Q: A phenylalanine on one of the target's helices stands out at this site. The target is a thioesterase from the Terrabacteria group, and the binder is a nanobody, numbered sequentially along its chain.

Target: MTRTEPSEFVAATDFVVDELNAVSLRGHVQLGTNHHTPWGVVHGGLFTTIVESAASIGASFAVNEYGQFAVGVHNATDFLRPGSSGLALVEATALHQGRTQQLWEVIITDDASSKVLARGQLRLLLNPRI

Starting nanobody: QVQLVESGGGSVQAGGSLRLSCAASGTTLRSKALGWFRQAPGKEREGVAALIAVLGSTYYADSVKGRFTVSLDNAKNTVYLQMNSLKPEDTALYYCAADKIRLNPDYLPVEWAYWGQGTQVTVSA

This is the structural model for those sequences.
Amino acid sequence: MTRTEPSEFVAATDFVVDELNAVSLRGHVQLGTNHHTPWGVVHGGLFTTIVESAASIGASFAVNEYGQFAVGVHNATDFLRPGSSGLALVEATALHQGRTQQLWEVIITDDASSKVLARGQLRLLLNPRI
Amino acid sequence: QVQLVESGGGSVQAGGSLRLSCAASGTTLRSKALGWFRQAPGKEREGVAALIAVLGSTYYADSVKGRFTVSLDNAKNTVYLQMNSLKPEDTALYYCAADKIRLNPDYLPVEWAYWGQGTQVTVSA
């Protein structure tokens, strides 16, 4: 099947969206060695990329009915605990949904321990779809 | 409970057109990955087209690219497959399917969570 899709960079996150509405997204990723730095822990960039993707999908879903999509313009992600393996849960929540911009919070949690691995915010600009 | 119901199949001569519909209940298709699959007699089920509306992404099998178009009507919660320039080799049972959005997608039939019952398309020479 021929594809028109995002780069392999985004696909390499293995991120799965479980539930999506106009103000929230829940998803998950099964962390594994393909996500690791050479030091054997999950690369912080994985979390930053998931923050970007989760918030962008949530914000775009909220505005697609109005002929718009959302593009991230500032990503601030804190890496709070190292990840290594296992199920990570992703929760994205809209903090502000204005006419031209949105702000989303994304929290990534290790399922087994319930501890937060990363927390990020993404500010997005709303653009018309042509 | 998620249900997918296909319609719009039938018989047509080569070169003709058909539009398949797949209406959903128990889920909002706009938040899902959507796919069309087909199975001809004696063959394995194969992917035909896919759509992830929120990402603006569409995918087509090489054998149908340029002839088939997948689309979604949000208000009717219905995904369509417009099939133009039909050929006898397009004859098959066509299924719609839905799954979670996966950023590393796999369009093999075994990976999809919800399936319709199928609608027959027959293209005569």
């Amino acid at each position: 099947m021929t594809r028109t899709e995002p780069s392999e960079f985004v696909a390499a996150t293995d991120f799965v969206v479980d539930e999506l509405n106009a103000v929230s997204l829940r998803g998950h990723v099964q962390l594994g060695t393909n996500h690791h730095t050479p030091w054997g822990v999950v690369h912080g960039g994985l979390f930053t990329t998931i923050v970007e993707s989760a918030a962008s999908i949530g914000a775009s879903f909220a505005v697609n009915e109005y002929g718009q999509f959302a593009v991230g313009v500032h990503n601030a992600t804190d890496f709070l605990r190292p990840g290594s393996s296992g199920l990570a849960l992703v929760e994205a929540t809209a903090l502000h949904q204005g006419r031209t911009q949105q702000l989303w919070e994304v929290i990534i949690t290790d399922d087994a321990s319930s501890k937060v691995l990363a927390r990020g915010q993404l500010r997005l600009l709303l653009n018309p779809r042509i | 409970q998620v249900q997918l119901v296909e319609s719009g199949g039938g018989s047509v001569q080569a070169g003709g057109s058909l539009r398949l519909s797949c209406a959903a209940s128990g889920t909002t298709l706009r938040s899902k990955a959507l796919g069309w699959f087909r199975q001809a007699p004696g063959k394995e089920r194969e992917g035909v087209a896919a759509l992830i509306a929120v990402l603006g992404s569409t995918y087509y099998a090489d054998s149908v690219k340029g002839r088939f178009t997948v689309s979604l009507d949000n208000a009717k919660n219905t995904v369509y497959l417009q099939m133009n320039s039909l050929k006898p080799e397009d004859t098959a049972l066509y299924y719609c399917a839905a799954d979670k959005i996966r950023l590393n997608p796999d369009y093999l039939p075994v990976e999809w969570a919800y399936w319709g019952q199928g609608t027959q398309v027959t293209v005569s020479a």

How do they meet?

A: That residue, target Phe61, touches the nanobody's Arg30 and Ser31 in CDR1 and Val54 in CDR2. CDR3 pairs backbone to backbone with target Phe15 and Val17. Structures and outcomes alike come from computational prediction, with nothing measured. The reference is the best design so far, and residues are the nanobody's unless marked as the target's.

Q: In CDR3, Ile101 pairs with target Val17 and Arg102 rests on target Val16, while Ser57 in CDR2 grazes the target's N-terminal tail. Is binding impaired by Ser57→Gln/Ile101→Tyr/Arg102→Val?

A: Yes, predicted binding is severely impaired. No reliable pose emerges, so contacts cannot explain why.

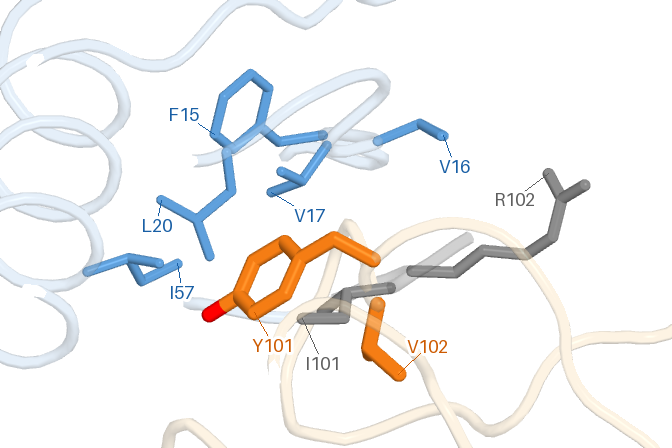
Ile101→Tyr/Arg102→Val is overlaid on the earlier pose, old side chains gray and new ones orange, with target Phe15, Val16 and Val17 in blue. Only one of the repeated predictions is pictured each time, with dashes for its possible hydrogen bonds; the text follows the consensus of the predictions, so the two can differ.

Q: In CDR3, Pro105 brushes target Arg3, while Leu108 and Ala113 make no lasting contact. Does Pro105→Arg/Leu108→Asn/Ala113→Glu bind less well than the reference?

A: No, it is predicted to bind better and becomes the reference. None of the new residues touches the target steadily. Asn104 now leans on target Asp14, but the gain has no clear explanation.

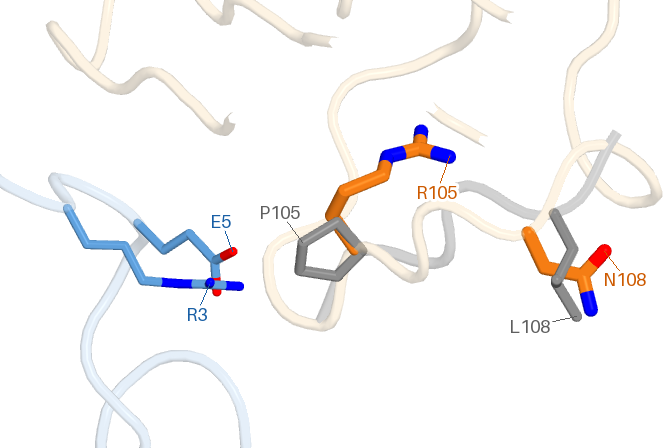
Pro105→Arg/Leu108→Asn is shown with target Arg3 and Glu5.

Q: Arg30 engages target Phe61 and Glu65, Leu103 lies against target Val10 and Phe15, and Asn104 hydrogen-bonds to target Asp14. Does Arg30→Met/Leu103→Glu/Asn104→Tyr hold on more tightly?

A: Seemingly not; its modelled grip loosens greatly. The pose shifts, losing Arg30's salt bridge and both side-chain hydrogen bonds. Glu103 puts a charge against nonpolar residues, probably adding to the cost.

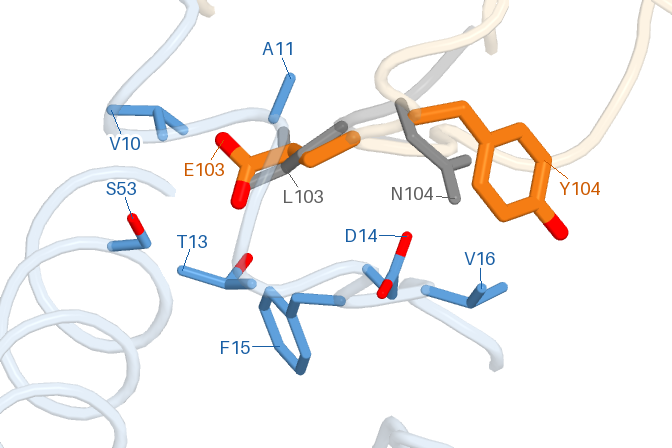
Leu103→Glu/Asn104→Tyr is shown with target Val10, Asp14 and Phe15.

Q: Ser31 touches target Leu20 and Phe61, Tyr59 in CDR2 grazes target Glu5, and Leu103 pairs with target Phe15. Would Ser31→Asp/Tyr59→Phe/Leu103→Phe be worth keeping?

A: No, predicted binding declines steeply. Phe103 reaches target Ile57 but loses its backbone bond, and Asp31 brings charge to a hydrophobic patch. Either could contribute.

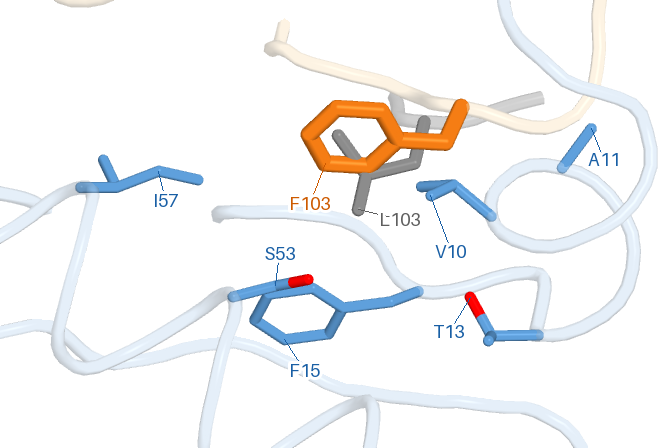
Leu103→Phe is shown with target Val10, Phe15 and Ile57.

Q: Ile101 and Leu103 line the target strand, and Tyr107, further along CDR3, touches target Glu5. Is binding impaired by Ile101→Val/Leu103→Gln/Tyr107→Met?

A: Yes, in the prediction. The backbone pairing survives and Gln103 hydrogen-bonds to target Ser53, but Met107 loses contact. A new polar bond may not repay the lost hydrophobic packing.

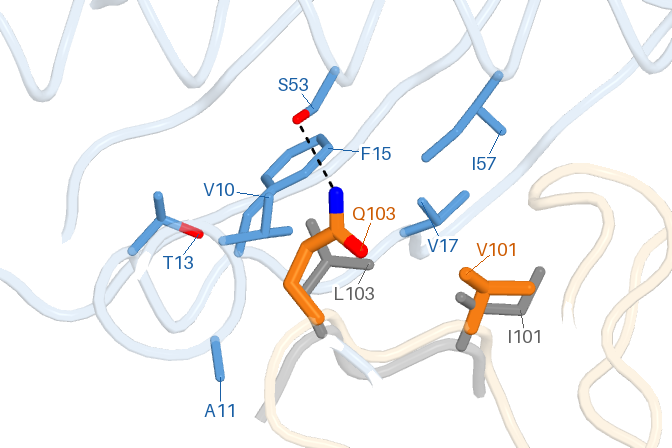
Ile101→Val/Leu103→Gln is shown with target Phe15, Val17 and Ser53.

Q: Arg30 bonds to target Phe61 and Glu65, while Tyr59 and Tyr107 sit by target Glu5. Does Arg30→Lys/Tyr59→Ile/Tyr107→Arg bind less well?

A: Yes, it is expected to. Arg107 loses contact, and Lys30 touches target Phe61 without the hydrogen bond or salt bridge. Charge alone may not replace arginine's branched tip.

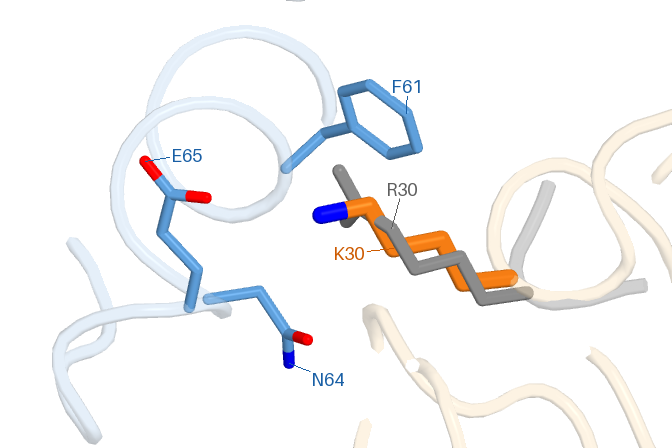
Arg30→Lys is shown with target Phe61, Asn64 and Glu65.

Q: Leu103 nestles against target Val10 and Phe15. Does the single mutant Leu103→Lys hold on more tightly?

A: Seemingly not; its computed grip is far looser. The pose shifts, and Lys103 gains a backbone bond to target Asp14 but leaves target Val10. This nonpolar spot probably accommodates charge poorly.

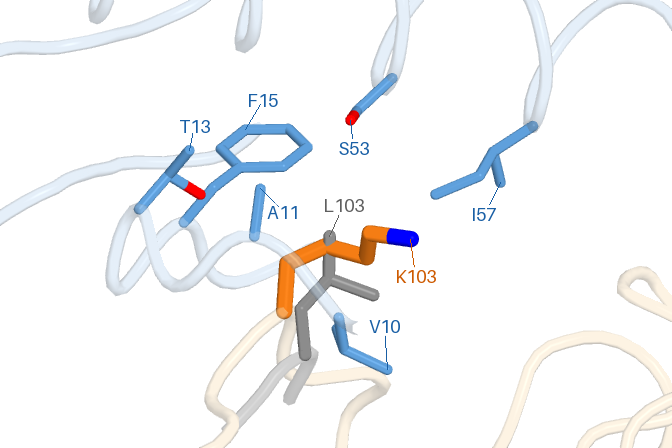
Leu103→Lys is shown with target Val10 and Phe15.

Q: Ala53 in CDR2 skims target Asn64 and Arg129, Asn104 contacts target Ala11 and Asp14, and Pro109 has no steady partner. Would Ala53→Pro/Asn104→Thr/Pro109→Ser be worth adopting?

A: Yes, predicted binding improves, making this the reference. Thr104 rests on target Asp14 without the hydrogen bond, and a shifted pose brings Ile52 and Tyr59 onto the target's tail. That repositioning may help, though no single mutation can be credited.

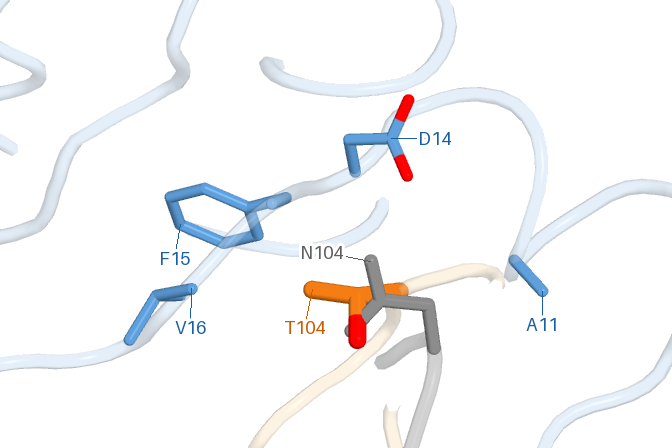
Asn104→Thr is shown with target Ala11 and Asp14.

Q: Arg30 and Val54 meet target Phe61, and Leu103 now pairs with both target Asp14 and Phe15. Is binding impaired by Arg30→Ser/Val54→Ile/Leu103→Ile?

A: Yes, modelled binding suffers greatly. The pose moves, Ser30 scarcely reaches target Phe61, and Ile103 loses the bond to target Asp14. Serine's shortness or isoleucine's branching near the backbone could be responsible.

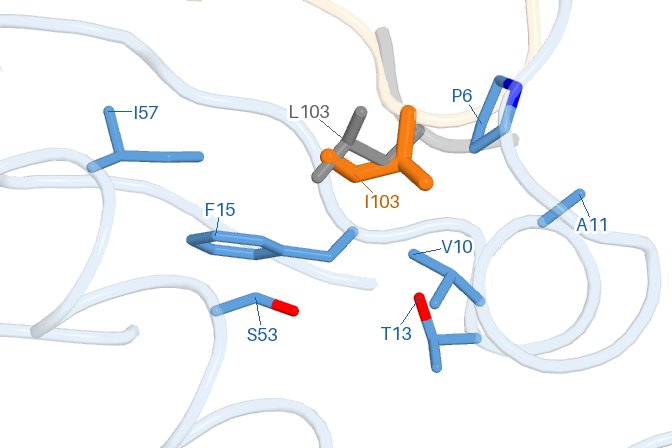
Leu103→Ile is shown with target Val10 and Phe15.

Q: Tyr59 lies against target Thr2 and Thr4. Does Tyr59→Phe bind less well than the reference?

A: Yes, predicted binding is weaker. The ring trades target Thr2 for target Glu5, and contacts at Thr104 and Arg105 rearrange. Only a hydroxyl is removed, so it may help position the ring along this polar tail.

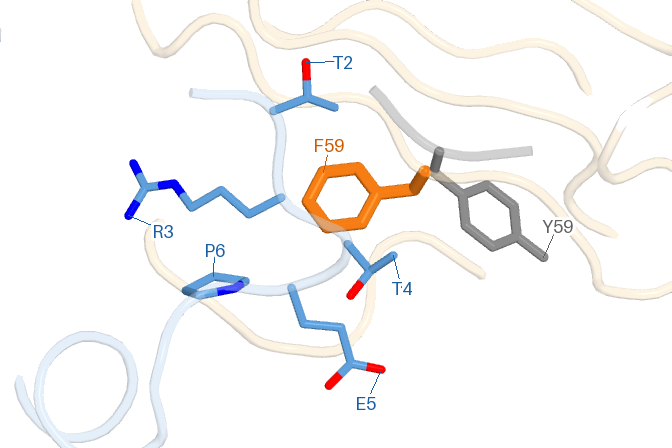
Tyr59→Phe is shown with target Thr2, Thr4 and Glu5.

Q: Gly56 in CDR2 grazes target Arg129, Leu103 touches target Val10 and Phe15, and Tyr107 covers target Glu5 and Pro6. Does Gly56→Ser/Leu103→Val/Tyr107→His hold on more tightly?

A: Seemingly not; its predicted grip slackens sharply. Ser56 adds hydrogen bonds, but the pose shifts, Ile52 and Tyr59 lose their tail packing, and His107 leaves target Pro6. Those losses may outweigh the new bonds.

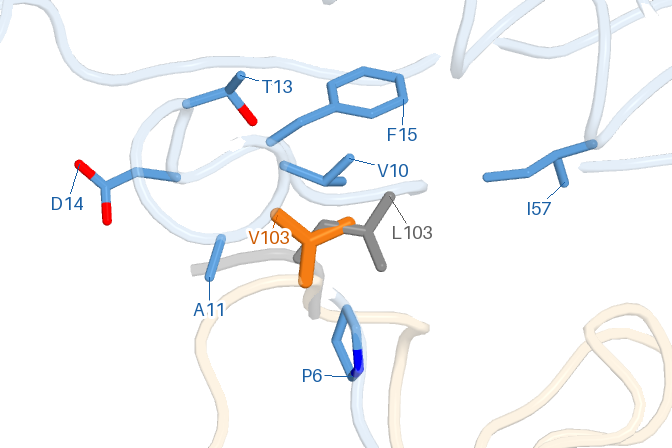
Leu103→Val is shown with target Val10, Asp14 and Phe15.

Q: Ser57 and Tyr59 press on target Thr4, which Leu51 just reaches. Would Leu51→Ile/Ser57→Lys/Tyr59→Phe be worth keeping?

A: No, computed binding declines. In the altered pose, none of these CDR2 residues keeps steady contact. Tyr59→Phe is unfavorable alone, so the others' share is uncertain.

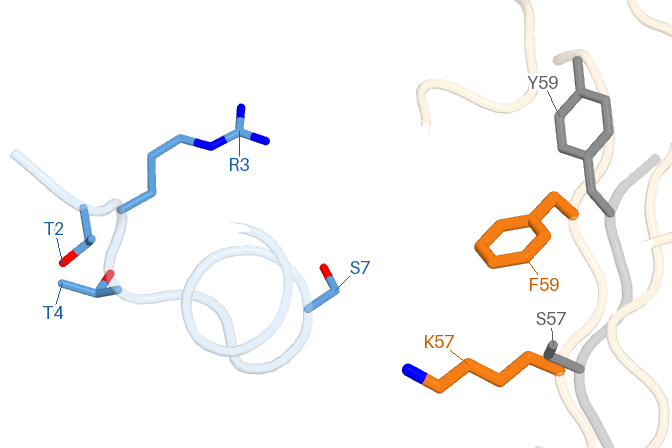
Ser57→Lys/Tyr59→Phe is shown with target Thr2 and Thr4.

Q: Thr104 rests on target Asp14. Is binding impaired by Thr104→Ser?

A: No, it is predicted to be about the same, and the reference stays. Ser104 hydrogen-bonds to target Asp14 and Leu55 regains target Ile57, while the pose shift costs tail packing. These effects may cancel.

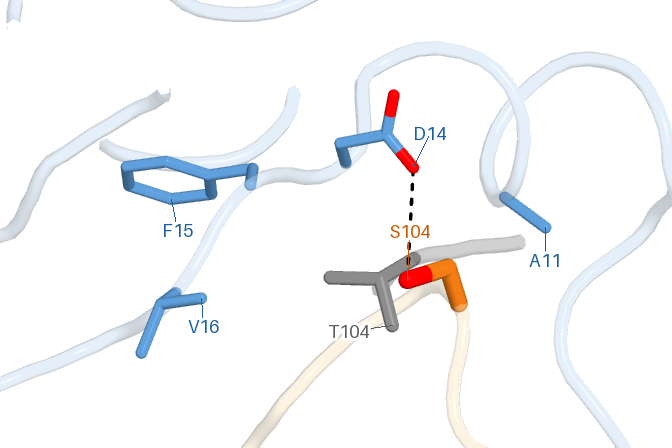
Thr104→Ser is shown with target Ala11 and Asp14.

Q: Val54 sits among target Ile57, Ser60 and Phe61, with Thr58 and Tyr59 near target Thr4. Does Val54→Asp/Thr58→Trp/Tyr59→Ser bind less well?

A: Yes, far less well in the prediction. Asp54 bonds to target Phe61's backbone but leaves the other two helix residues, and Ser59 only skims the tail. Charge probably suits this largely nonpolar helix face poorly.

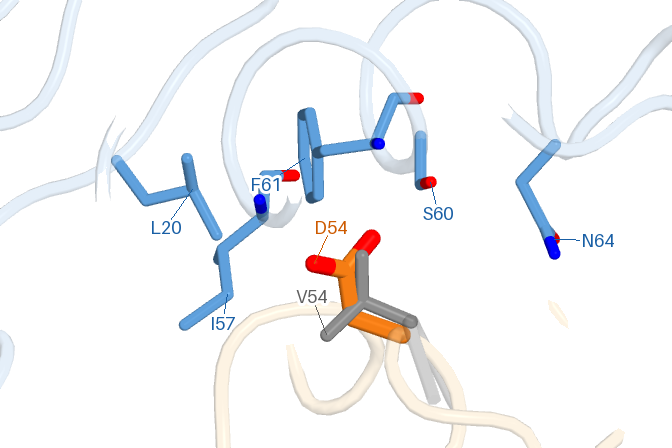
Val54→Asp is shown with target Ile57, Ser60 and Phe61.

Q: Ser57 and Tyr59 touch target Thr4, and Lys100 in CDR3 forms a salt bridge with target Asp18. Does Ser57→Ala/Tyr59→Phe/Lys100→Arg hold on more tightly?

A: Seemingly not; its modelled grip loosens. Arg100 preserves the bridge, but Ala57 loses contact and Phe59 slides to target Glu5 and Pro6, making CDR2 the likelier cause.

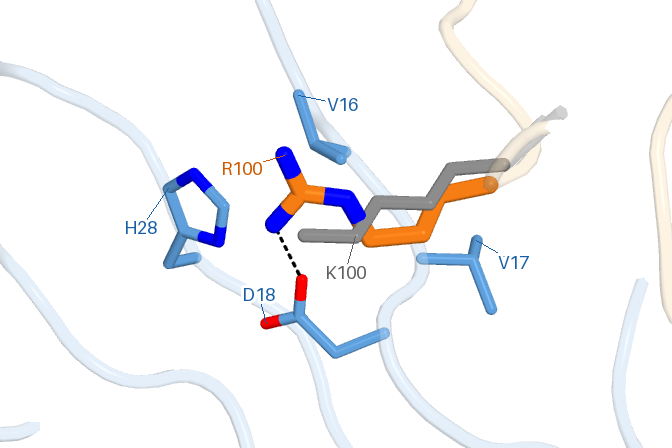
Lys100→Arg is shown with target Val16 and Asp18.

Q: Arg30 bonds to target Phe61, Leu55 brushes target Ile57, and Arg105 now forms a salt bridge with target Asp14. Would Arg30→Gln/Leu55→Trp/Arg105→Ser be worth adopting?

A: No, predicted binding falls heavily. Trp55 settles on target Ile57, but Gln30 lacks the hydrogen bond and Ser105 keeps only glancing contacts. Losing both arginines' polar interactions plausibly dominates.

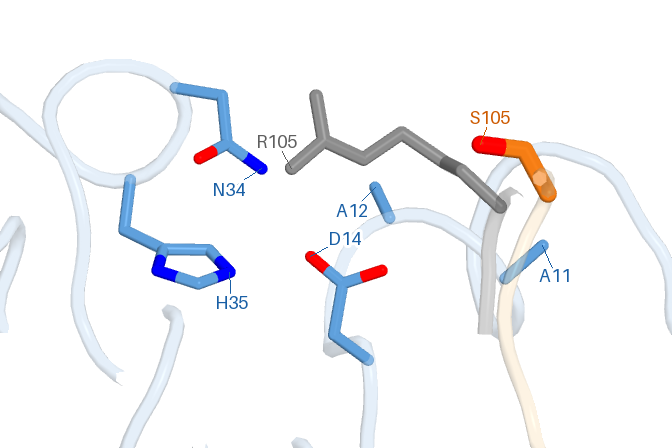
Arg105→Ser is shown with target Ala11, Asp14 and Asn34.

Q: Trp112, late in CDR3, has no stable target contact. Is binding impaired by Trp112→Tyr?

A: Not at all; predicted binding is enhanced, and this mutant becomes the reference. Tyr112 hydrogen-bonds to target Thr2's backbone and, along with Asp99, lies against target Arg3. The smaller, hydroxyl-bearing ring probably helps secure the tail.

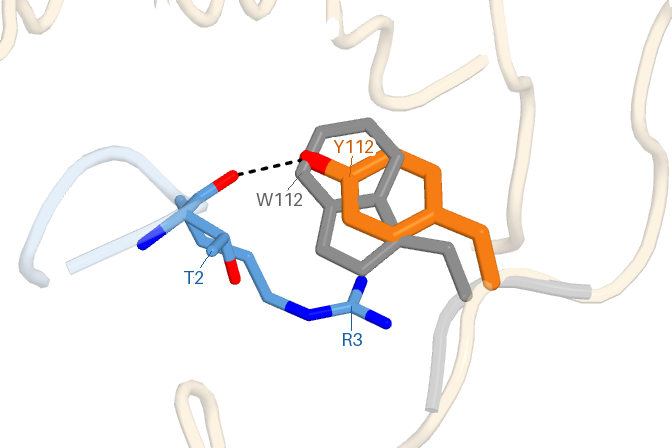
Trp112→Tyr is shown with target Thr2 and Arg3.

Q: Which design is best overall?

A: The one carrying Ala53→Pro/Asn104→Thr/Pro105→Arg/Leu108→Asn/Pro109→Ser/Trp112→Tyr/Ala113→Glu. It has a confidently modelled interface and is predicted to bind far better than the start.

Its sequence is: QVQLVESGGGSVQAGGSLRLSCAASGTTLRSKALGWFRQAPGKEREGVAALIPVLGSTYYADSVKGRFTVSLDNAKNTVYLQMNSLKPEDTALYYCAADKIRLTRDYNSVEYEYWGQGTQVTVSA

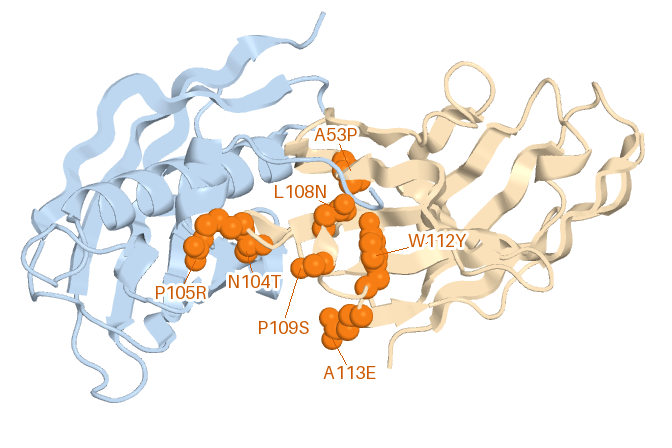
The final complex shows the target in pale blue, the nanobody in pale orange and side chains changed from the start as orange spheres.

Q: What does this target want from a binder?

A: The predictions favor a CDR3 that pairs with the target strand through Ile101 and Leu103, with leucine against target Val10 and Phe15. Lys100 and Arg105 supply positive charges for target Asp18 and Asp14, and either threonine or serine serves at 104. Around target Phe61, they favor Arg30 and a compact, nonpolar Val54, although neither is varied alone. At the target's tail, single mutants support tyrosine at both 59 and 112, with Ser57 and Tyr107 adding contacts.

They disfavor replacing Leu103: every such mutant fares worse, though only lysine is tested alone. They also argue against removing Tyr59's hydroxyl and, less certainly, against putting acidic residues on the hydrophobic helix face or shortening Arg30 and Arg105.